The target is a putative transcriptional repressor from Streptococcus.

Target sequence: MFDHERLKNRRLALNLRPKDIYVILGVTKATYANWESGARVPQEHDIKKLEMIFDVEEDYFIDKTHIVEVFPKLSDTNKRLVETYAHDLYLQQLESER

Starting nanobody, numbered sequentially along the chain: QVQLVESGGGLVQAGGSLRLSCAASGRTFSILDMGWFRQAQGKEREFVATILFKRSYTYYTNSVKGRFTISRDDATNTVYLQMNSLKPEDTAIYYCAANTSDDDEDPDRPEGYNYWGQGTQVTVSS

The predicted pose of the binder on its target:
């Protein structure tokens, strides 16, 4: 899962403006703004360019702990356990919000 | 309060070279971008090149890529435009521009620059 907050935080940590990034990428200001806000996800080739620009390791902007990345890798048994647990948590959340 | 002083313009034959300089004075520690624009007679001012001081990124209009090089001297806040393989269509008044705001305006637009030099004439004869 692309981590848009990590992108923005990396840029801010380097004290860079958005134009210091999107000009080099050759993308529009709006396109880059959508990546940082999470409104859109960059394509794989743009993610690779971001890794080079920010001098970070491969998959630096990918949250590998995100359920979208982890769930497909689980056994069928563990998938069922996760689904059951998630449903139970959702029901508890609804009850406590009453 | 930034003042920009351009130099290096003149008359040159096609295929020749010129080097423009732009020295910034005043509160130069706040300059974030410096660039060059040009205006030919009867035309609107057009973008030529800019350097974003953070990481020294350079950006050029397509018609000058490979022929012009923008560079800077950090110690003096001076930028240079090395113009090679000059063509008659490069004939224009060349303006130096600076941005001192932490804004995100596109660097190829005049609105992204809040200080301007007086201009220096470049004339390329055929």
């Amino acid at each position: 899962m692309f981590d848009h907050e990590r992108l923005k935080n990396r840029r801010l940590a380097l004290n860079l403006r958005p134009k210091d990034i999107y000009v080099i990428l050759g993308v529009t200001k709006a396109t880059y703004a959508n990546w940082e806000s999470g409104a859109r996800v960059p394509q794989e080739h743009d993610i690779k360019k971001l890794e080079m620009i920010f001098d970070v390791e491969e998959d630096y902007f990918i949250d590998k702990t995100h359920i979208v990345e982890v769930f497909p890798k689980l056994s069928d048994t563990n998938k069922r356990l996760v689904e059951t647990y998630a449903h139970d948590l959702y029901l508890q959340q609804l009850e406590s919000e009453r | 309060q930034v003042q920009l002083v351009e130099s290096g313009g003149g008359l040159v034959q096609a295929g020749g070279s010129l080097r423009l300089s732009c020295a910034a004075s005043g509160r130069t520690f706040s300059i974030l971008d410096m660039g060059w624009f040009r205006q030919a007679q009867g035309k609107e001012r057009e973008f030529v090149a800019t350097i974003l001081f953070k990481r020294s990124y350079t950006y050029y209009t397509n018609s000058v890529k490979g022929r012009f090089t923008i560079s800077r001297d950090d110690a003096t806040n001076t930028v240079y435009l090395q113009m090679n393989s000059l063509k008659p269509e490069d004939t224009a008044i060349y303006y130096c521009a600076a941005n001192t705001s932490d804004d995100d305006e596109d660097p190829d637009r005049p609105e992204g620059y809040n200080y301007w030099g007086q201009g220096t004439q470049v004339t390329v004869s055929s």

All structures and binding changes described here are computed predictions rather than measurements.

## Round 1

In our computational screen, L52D with D103W is predicted to weaken binding sharply, so the starting design remains the incumbent. In that design, CDR2 residue L52 rests against target V23, and CDR3 residue D103 forms a salt bridge with target K19. The variant has no reliable docked pose. It puts a charge beside a hydrophobic side chain and removes one beside a lysine, and either could be costly.

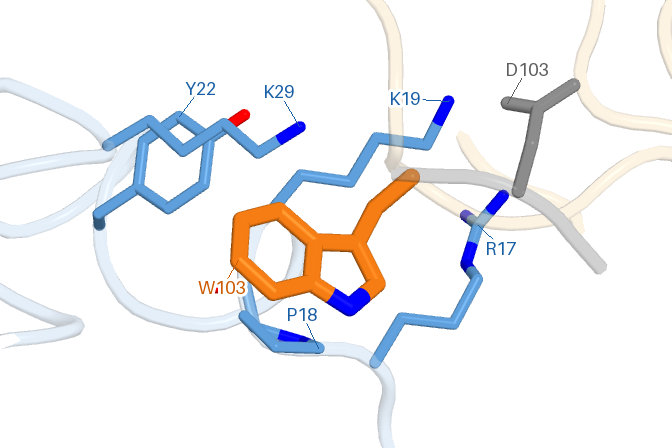
D103W overlaid on the earlier pose near target R17, K19 and Y22, with the old side chain gray, the new one orange and target residues blue. Here and below, any dashes link polar atoms that lie close in one sampled model; only those that persist from model to model count as bonds in the text.

## Round 2

The predicted affinity conferred by D102E, D103W and E105Y falls far below the incumbent's. In the incumbent's CDR3, D102 lies against target R17, D103 pairs with target K19, and the backbone of E105 hydrogen-bonds to that same lysine. The variant cannot be placed with confidence. Trading two acids for bulky aromatics plausibly suits this basic patch poorly.

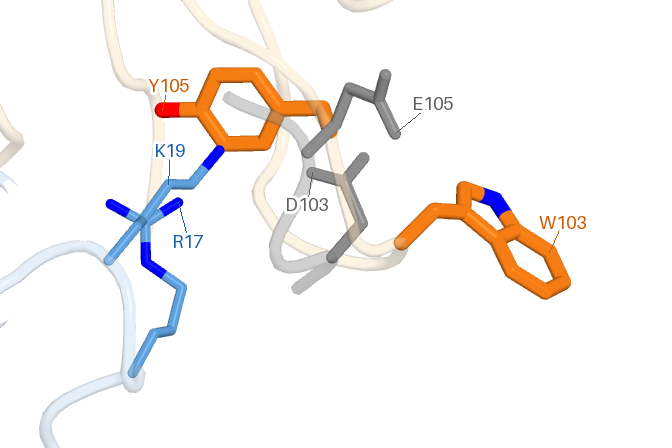
D103W and E105Y overlaid on the earlier pose, with target R17 and K19.

## Round 3

The set K54R, D102N and D103I is predicted to underperform the incumbent. Binder K54, in CDR2, hydrogen-bonds to the backbone of target N15 and lies against target L16. Arginine preserves its charge, while the other mutations neutralize the acids facing target R17 and K19. With no dependable pose the cause is uncertain, but a nonpolar residue at binder position 103 is again a suspect.

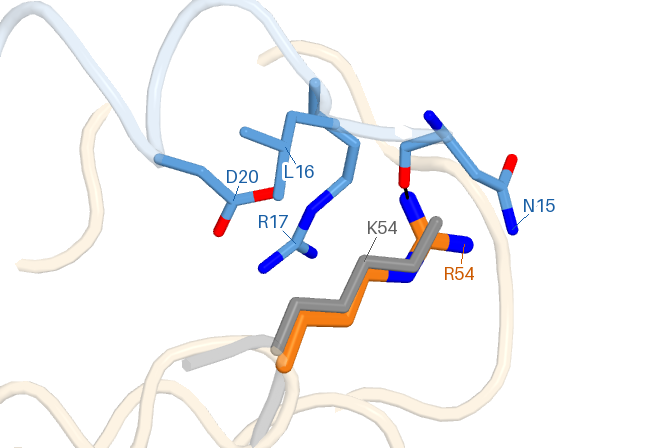
K54R beside target N15, L16, R17 and D20.

## Round 4

Given D33Y and Y57H, predicted binding drops steeply. Binder D33, in CDR1, forms salt bridges with both target R17 and K19, although it also sits near the like-charged target D20. Binder Y57, in CDR2, leans on target I24. The variant's placement is unresolved. Losing an acid that serves two basic residues is a plausible cause, though the smaller, more polar ring at 57 may contribute.

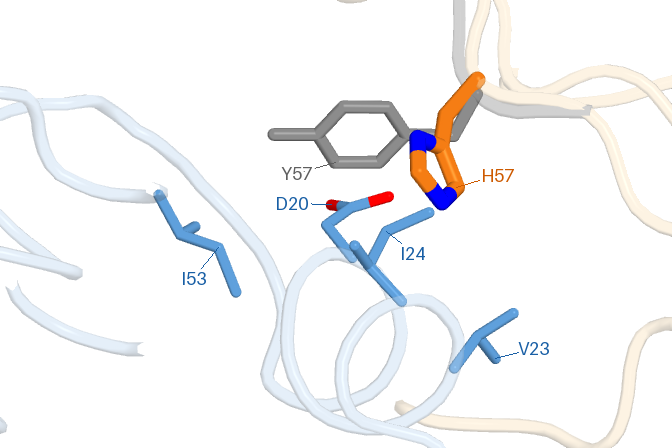
Y57H overlaid on the earlier pose, with target D20, V23, I24 and I53.

## Round 5

As a variant of the incumbent, K54R with R55M is predicted to be a much stronger binder, and it becomes the new incumbent. Binder R54 keeps the lysine's contacts with target N15 and L16, despite approaching the positive charge of target R17. Binder M55 gives up the arginine's hydrogen bond to the backbone of target I53, but stays against target L16 and also reaches I24.

A flexible, uncharged side chain seems a natural fit for these hydrophobic residues, although the gain belongs to the two mutations together.

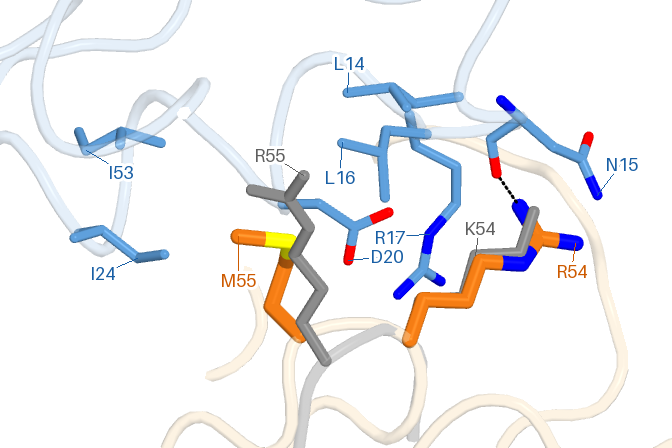
K54R and R55M among target N15, L16, R17, I24 and I53.

## Round 6

In the screen, Y59R with D103N is predicted to weaken binding. In CDR2, Y59 rests on target V23, which the arginine only grazes. Binder N103 exchanges the salt bridge to target K19 for a hydrogen bond. Elsewhere, binder L52 leaves target V23, and binder D104 and D106 lose hydrogen bonds to target K29 and Y22. Uncovering the valine may loosen the wider interface, but the lost charge at 103 could also matter.

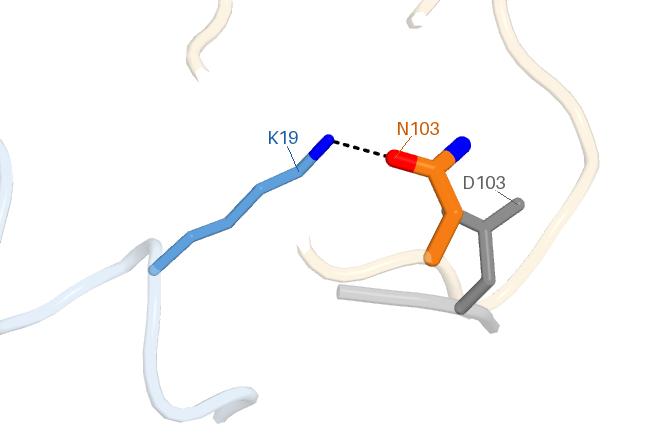
D103N beside target K19.

## Round 7

The modelled affinity with D104F and D106E trails the incumbent's. Binder D104, in CDR3, lies against target P18 and K29 and hydrogen-bonds with K19 and K29. Phenylalanine retains only a bond to K19, made through its own backbone. Binder E106 loses the aspartate's hydrogen bond to target Y22 and finds no stable replacement.

Binder E105 shifts from target K19 toward Y22 and K29, suggesting that the loop rearranges around the larger side chains.

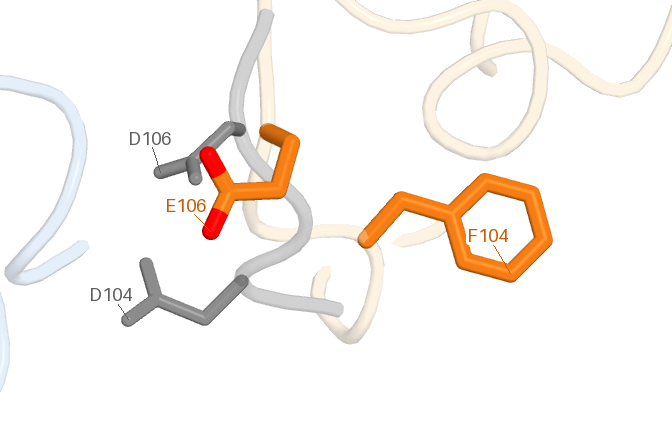
D104F and D106E, with the old binder overlaid on the new pose and no target residue near enough to be drawn.

## Round 8

The pair L32S and D103N is predicted to outperform the incumbent and takes its place. In CDR1, L32 lies against target R17, while the smaller serine makes only slight contact. Binder N103 replaces the salt bridge with backbone hydrogen bonds to target R17 and K19, and binder R54 gains contact with target D20.

Less bulk at 32 may let CDR3 settle closer to the target's arginine. The salt bridge at 103 appears dispensable here, which casts more suspicion on Y59R in round 6.

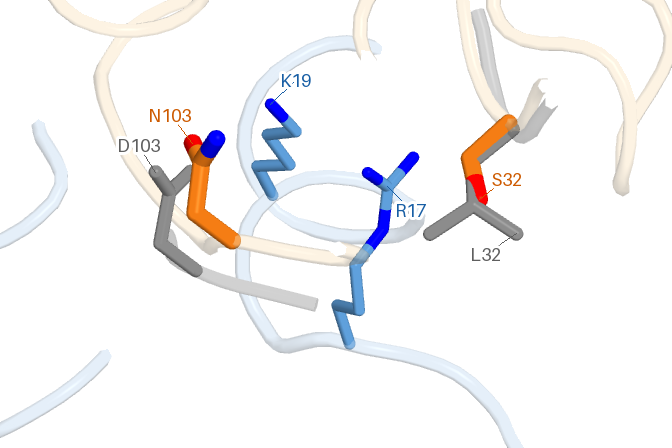
D103N and L32S with target R17 and K19.

## Round 9

With S32L, N99D and D102N, predicted binding falls. The restored binder L32 presses on target R17 again. In CDR3, N99 only brushes target R17 and K19, whereas D99 forms a salt bridge with R17. Binder N102 keeps the aspartate's contact with that arginine.

Meanwhile, binder N103 loses its backbone bond to target R17, and binder R54 loses contact with target D20. Both appeared in round 8, and the new charge pair seems not to make up for them.

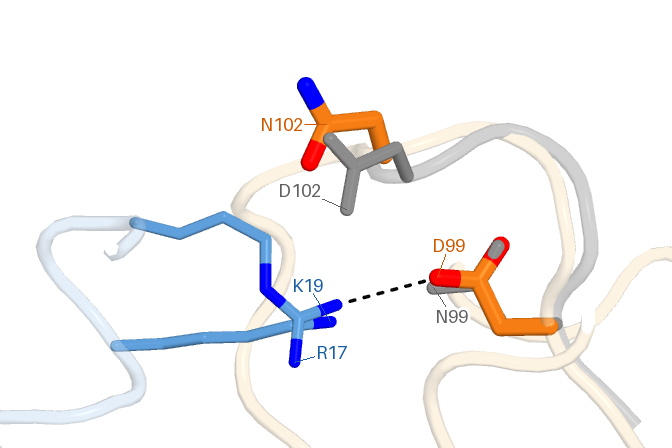
N99D and D102N with target R17 and K19.

## Round 10

The variant carrying R54Y and D104E is expected to be a weaker binder than the incumbent. Binder Y54 lies against target R17 and D20 but lacks the arginine's hydrogen bond to the N15 backbone. Binder E104 keeps a backbone bond to target K29 while losing P18 and K19, and binder N103 loses its bond to target R17. Glutamate preserves the charge at 104, so any cost there probably comes from its extra length.

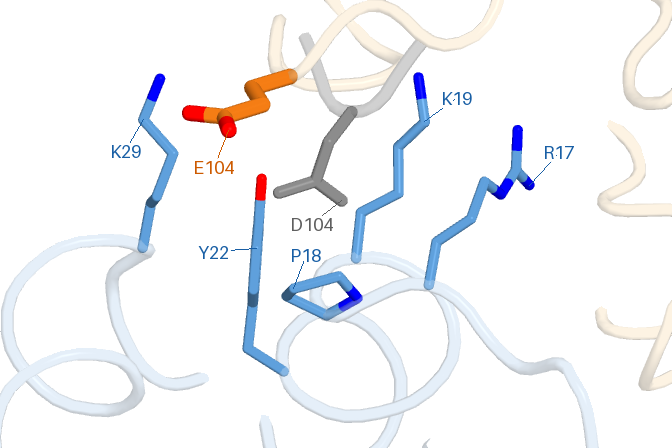
D104E near target P18, K19, Y22 and K29.

## Round 11

Computationally, N103Q with D106E is predicted to leave binding about unchanged, and the incumbent stays. Binder Q103 makes only glancing contact with target R17 and K19, where asparagine has backbone hydrogen bonds. Binder E106 rests against target Y22 instead of hydrogen-bonding to it.

The contacts do not explain why these losses cost so little. The tolerance of D106E here does point toward D104F as the larger problem in round 7.

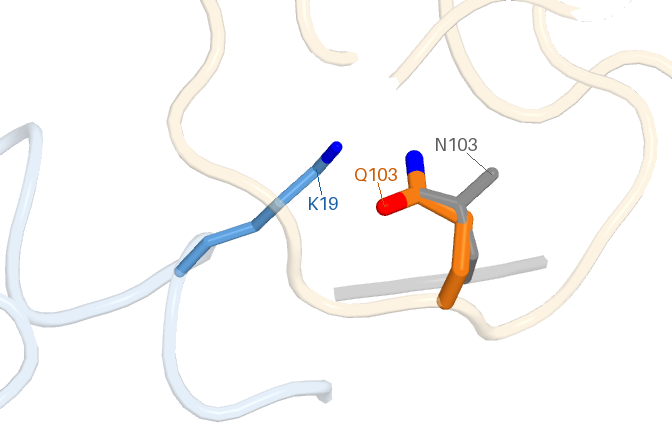
N103Q beside target K19.

## Round 12

The affinity predicted for D102L, D104S and D106N lags far behind the incumbent's. Binder L102 largely withdraws from target R17. Binder S104 stays against target P18 but trades its bonds with K19 and K29 for one to Y22, which binder N106 also hydrogen-bonds. Binder N103 loses its bond to target R17.

New interactions, from binder S32 to target R17 and binder E105 to target K29, do not rescue the variant. Removing three acids from a loop facing a basic surface may outweigh them.

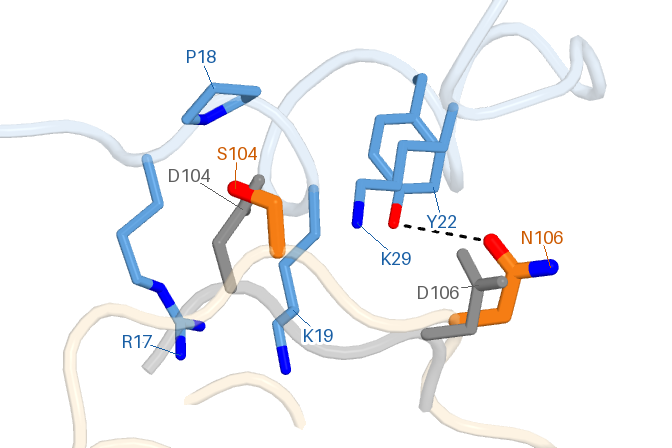
D104S and D106N near target P18, K19, Y22 and K29.

## Round 13

Against the incumbent, S32L with N99D is predicted to come out behind. Binder L32 again lies against target R17, and binder D99 turns the asparagine's faint contacts into salt bridges with both target R17 and K19.

This is round 9 without D102N, so that mutation is not needed for the loss. The contacts alone do not explain the result. The leucine may crowd the target's arginine, or another acid may be redundant where binder D33 already engages both basic residues.

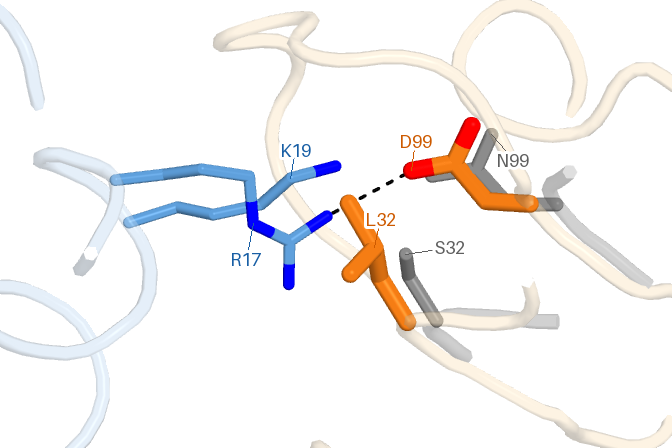
N99D and S32L with target R17 and K19.

## Round 14

Given L52R and N103A, computed binding drops sharply. The incumbent's L52 covers target V23, and its N103 makes backbone bonds to target R17 and K19. No trustworthy pose emerges for the variant. Alanine could in principle keep those backbone bonds, while arginine brings a long, charged side chain to a nonpolar contact near the target's basic residues. That makes L52R the likelier cause.

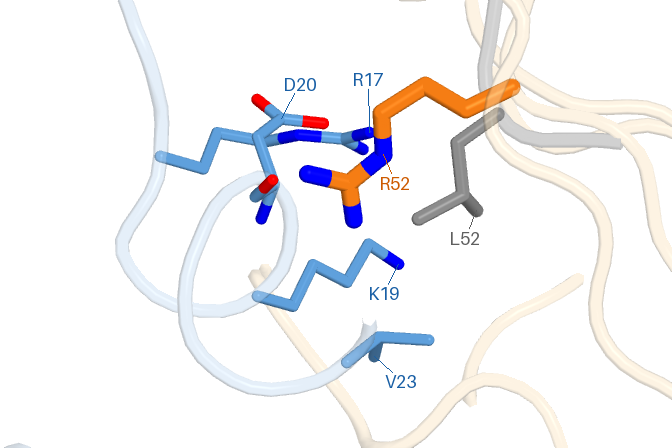
L52R overlaid on the earlier pose, with target R17, K19, D20 and V23.

## Round 15

As a variant of the incumbent, L52R with D104F is predicted to bind far more weakly. It replaces both the leucine on target V23 and the aspartate that engages target P18, K19 and K29, and its binding geometry is uncertain. All three variants with a charge at binder position 52 share this fate, consistent with a need for a hydrophobic residue there, though each carries a second mutation.

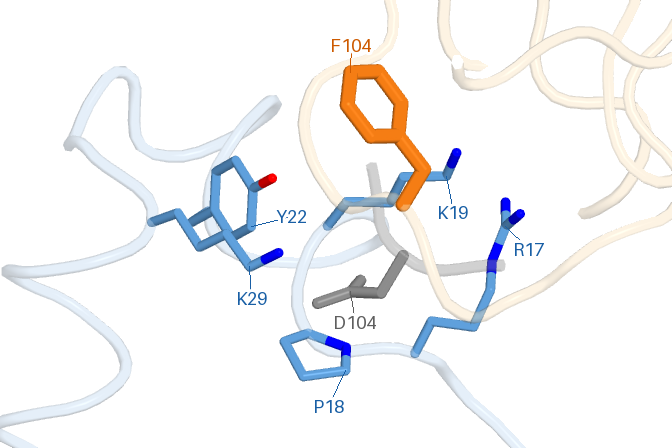
D104F overlaid on the earlier pose, near target P18, K19, Y22 and K29.

## Round 16

In our screen, Y57W, D102W and E105D together are predicted to weaken binding greatly. Binder Y57 spans target V23 and I24. Tryptophan keeps I24 and adds a hydrogen bond to the target's D20 backbone, but loses V23. Binder W102 extends the contact with target R17 to L16, and binder D105 keeps the backbone bond to target K19.

These modest changes do not account for so large a drop. Two bulky rings may be hard to accommodate.

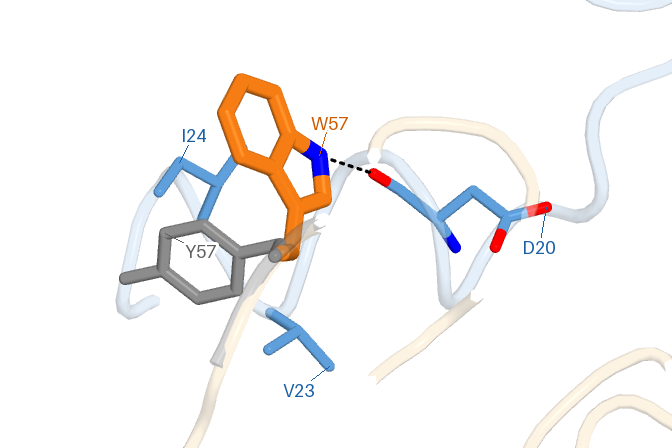
Y57W with target D20, V23 and I24.

## Round 17

The predicted affinity conferred by S56N, D102N and E105I exceeds the incumbent's, and this variant is carried forward. Binder position 56, in CDR2, has no lasting target contact as either residue. Binder N102 still lies against target R17. Binder I105 preserves the bond to target K19, which runs through the binder's backbone and needs no acidic side chain.

The only new contact is between binder M55 and target D20, so the source of the gain is unclear. In this setting, neither 102 nor 105 appears to need a charge.

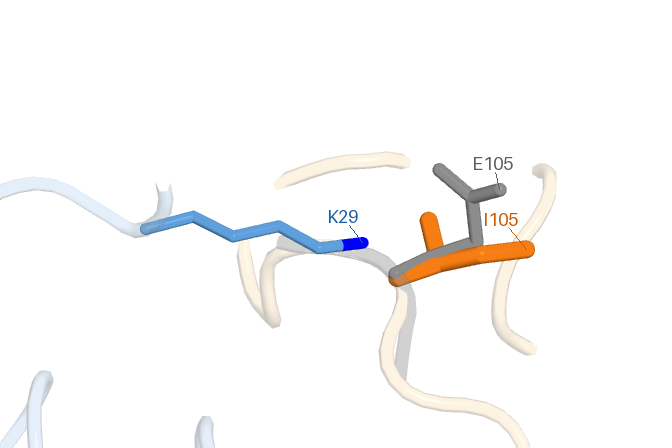
E105I near target K29.

## Round 18

The pair Y59H and D106L is predicted to fall short of the incumbent. Binder H59 scarcely reaches target V23, where the tyrosine rests. Binder L106 touches target Y22 but cannot supply the aspartate's hydrogen bond, and binder R54 regains contact with target L16.

Since that hydrogen bond is lost at little apparent cost in round 11, poorer coverage of the valine is the more likely explanation, echoing round 6.

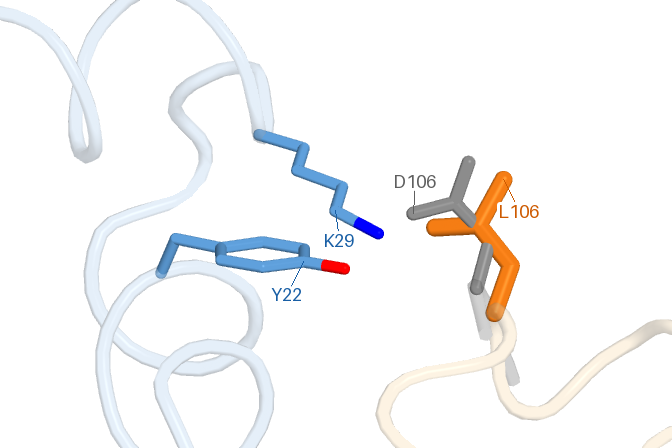
D106L with target Y22 and K29.

## Round 19

With D33V and D104E, predicted binding declines steeply, and the incumbent stands. Valine cannot make binder D33's salt bridges to target R17 and K19. Glutamate lengthens binder D104, which now has a salt bridge to target K29 alongside its contacts with P18 and K19. The variant has no credible pose to inspect, but the loss fits earlier results at both positions.

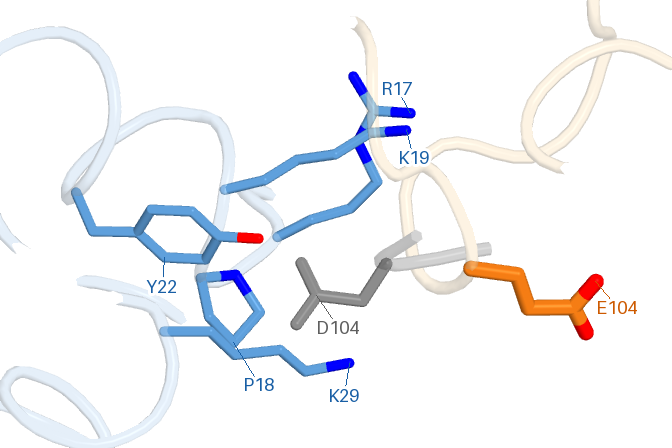
D104E overlaid on the earlier pose, near target P18, K19, Y22 and K29.

## What the predictions favor

The best design overall comes from round 17 and carries L32S, K54R, R55M, S56N, D102N, D103N and E105I. It has a confidently modelled interface and is predicted to bind far better than the starting design.

Final sequence: QVQLVESGGGLVQAGGSLRLSCAASGRTFSISDMGWFRQAQGKEREFVATILFRMNYTYYTNSVKGRFTISRDDATNTVYLQMNSLKPEDTAIYYCAANTSNNDIDPDRPEGYNYWGQGTQVTVSS

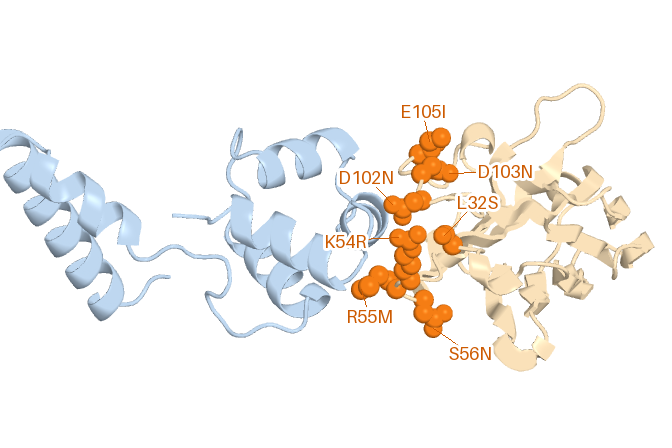
The final complex, with the target pale blue, the binder pale orange and side chains that differ from the start as orange spheres.

Every round combines mutations, so preferences at individual positions are inferences. On the target's hydrophobic patch of L16, V23 and I24, the predictions favor nonpolar coverage from CDR2: leucine at 52, methionine at 55 and tyrosines at 57 and 59. Beside them, binder position 54 suits an arginine that hydrogen-bonds to the target's N15 backbone.

On the basic patch of target R17, K19 and K29, they favor precisely placed aspartates at binder positions 33 and 104, with a small residue at 32 and asparagine at 102. Position 103 suits a polar side chain, and 105 accepts isoleucine because it binds through its backbone. Binder D106 meets target Y22 and appears replaceable by glutamate, while the untested P107 adds coverage of target V23.

The predictions argue against a charge at binder position 52, replacing either tyrosine, changing D33 or D104, and bulky aromatics in the contacting stretch of CDR3. They also give no support for adding an acid at 99 simply to gain salt bridges.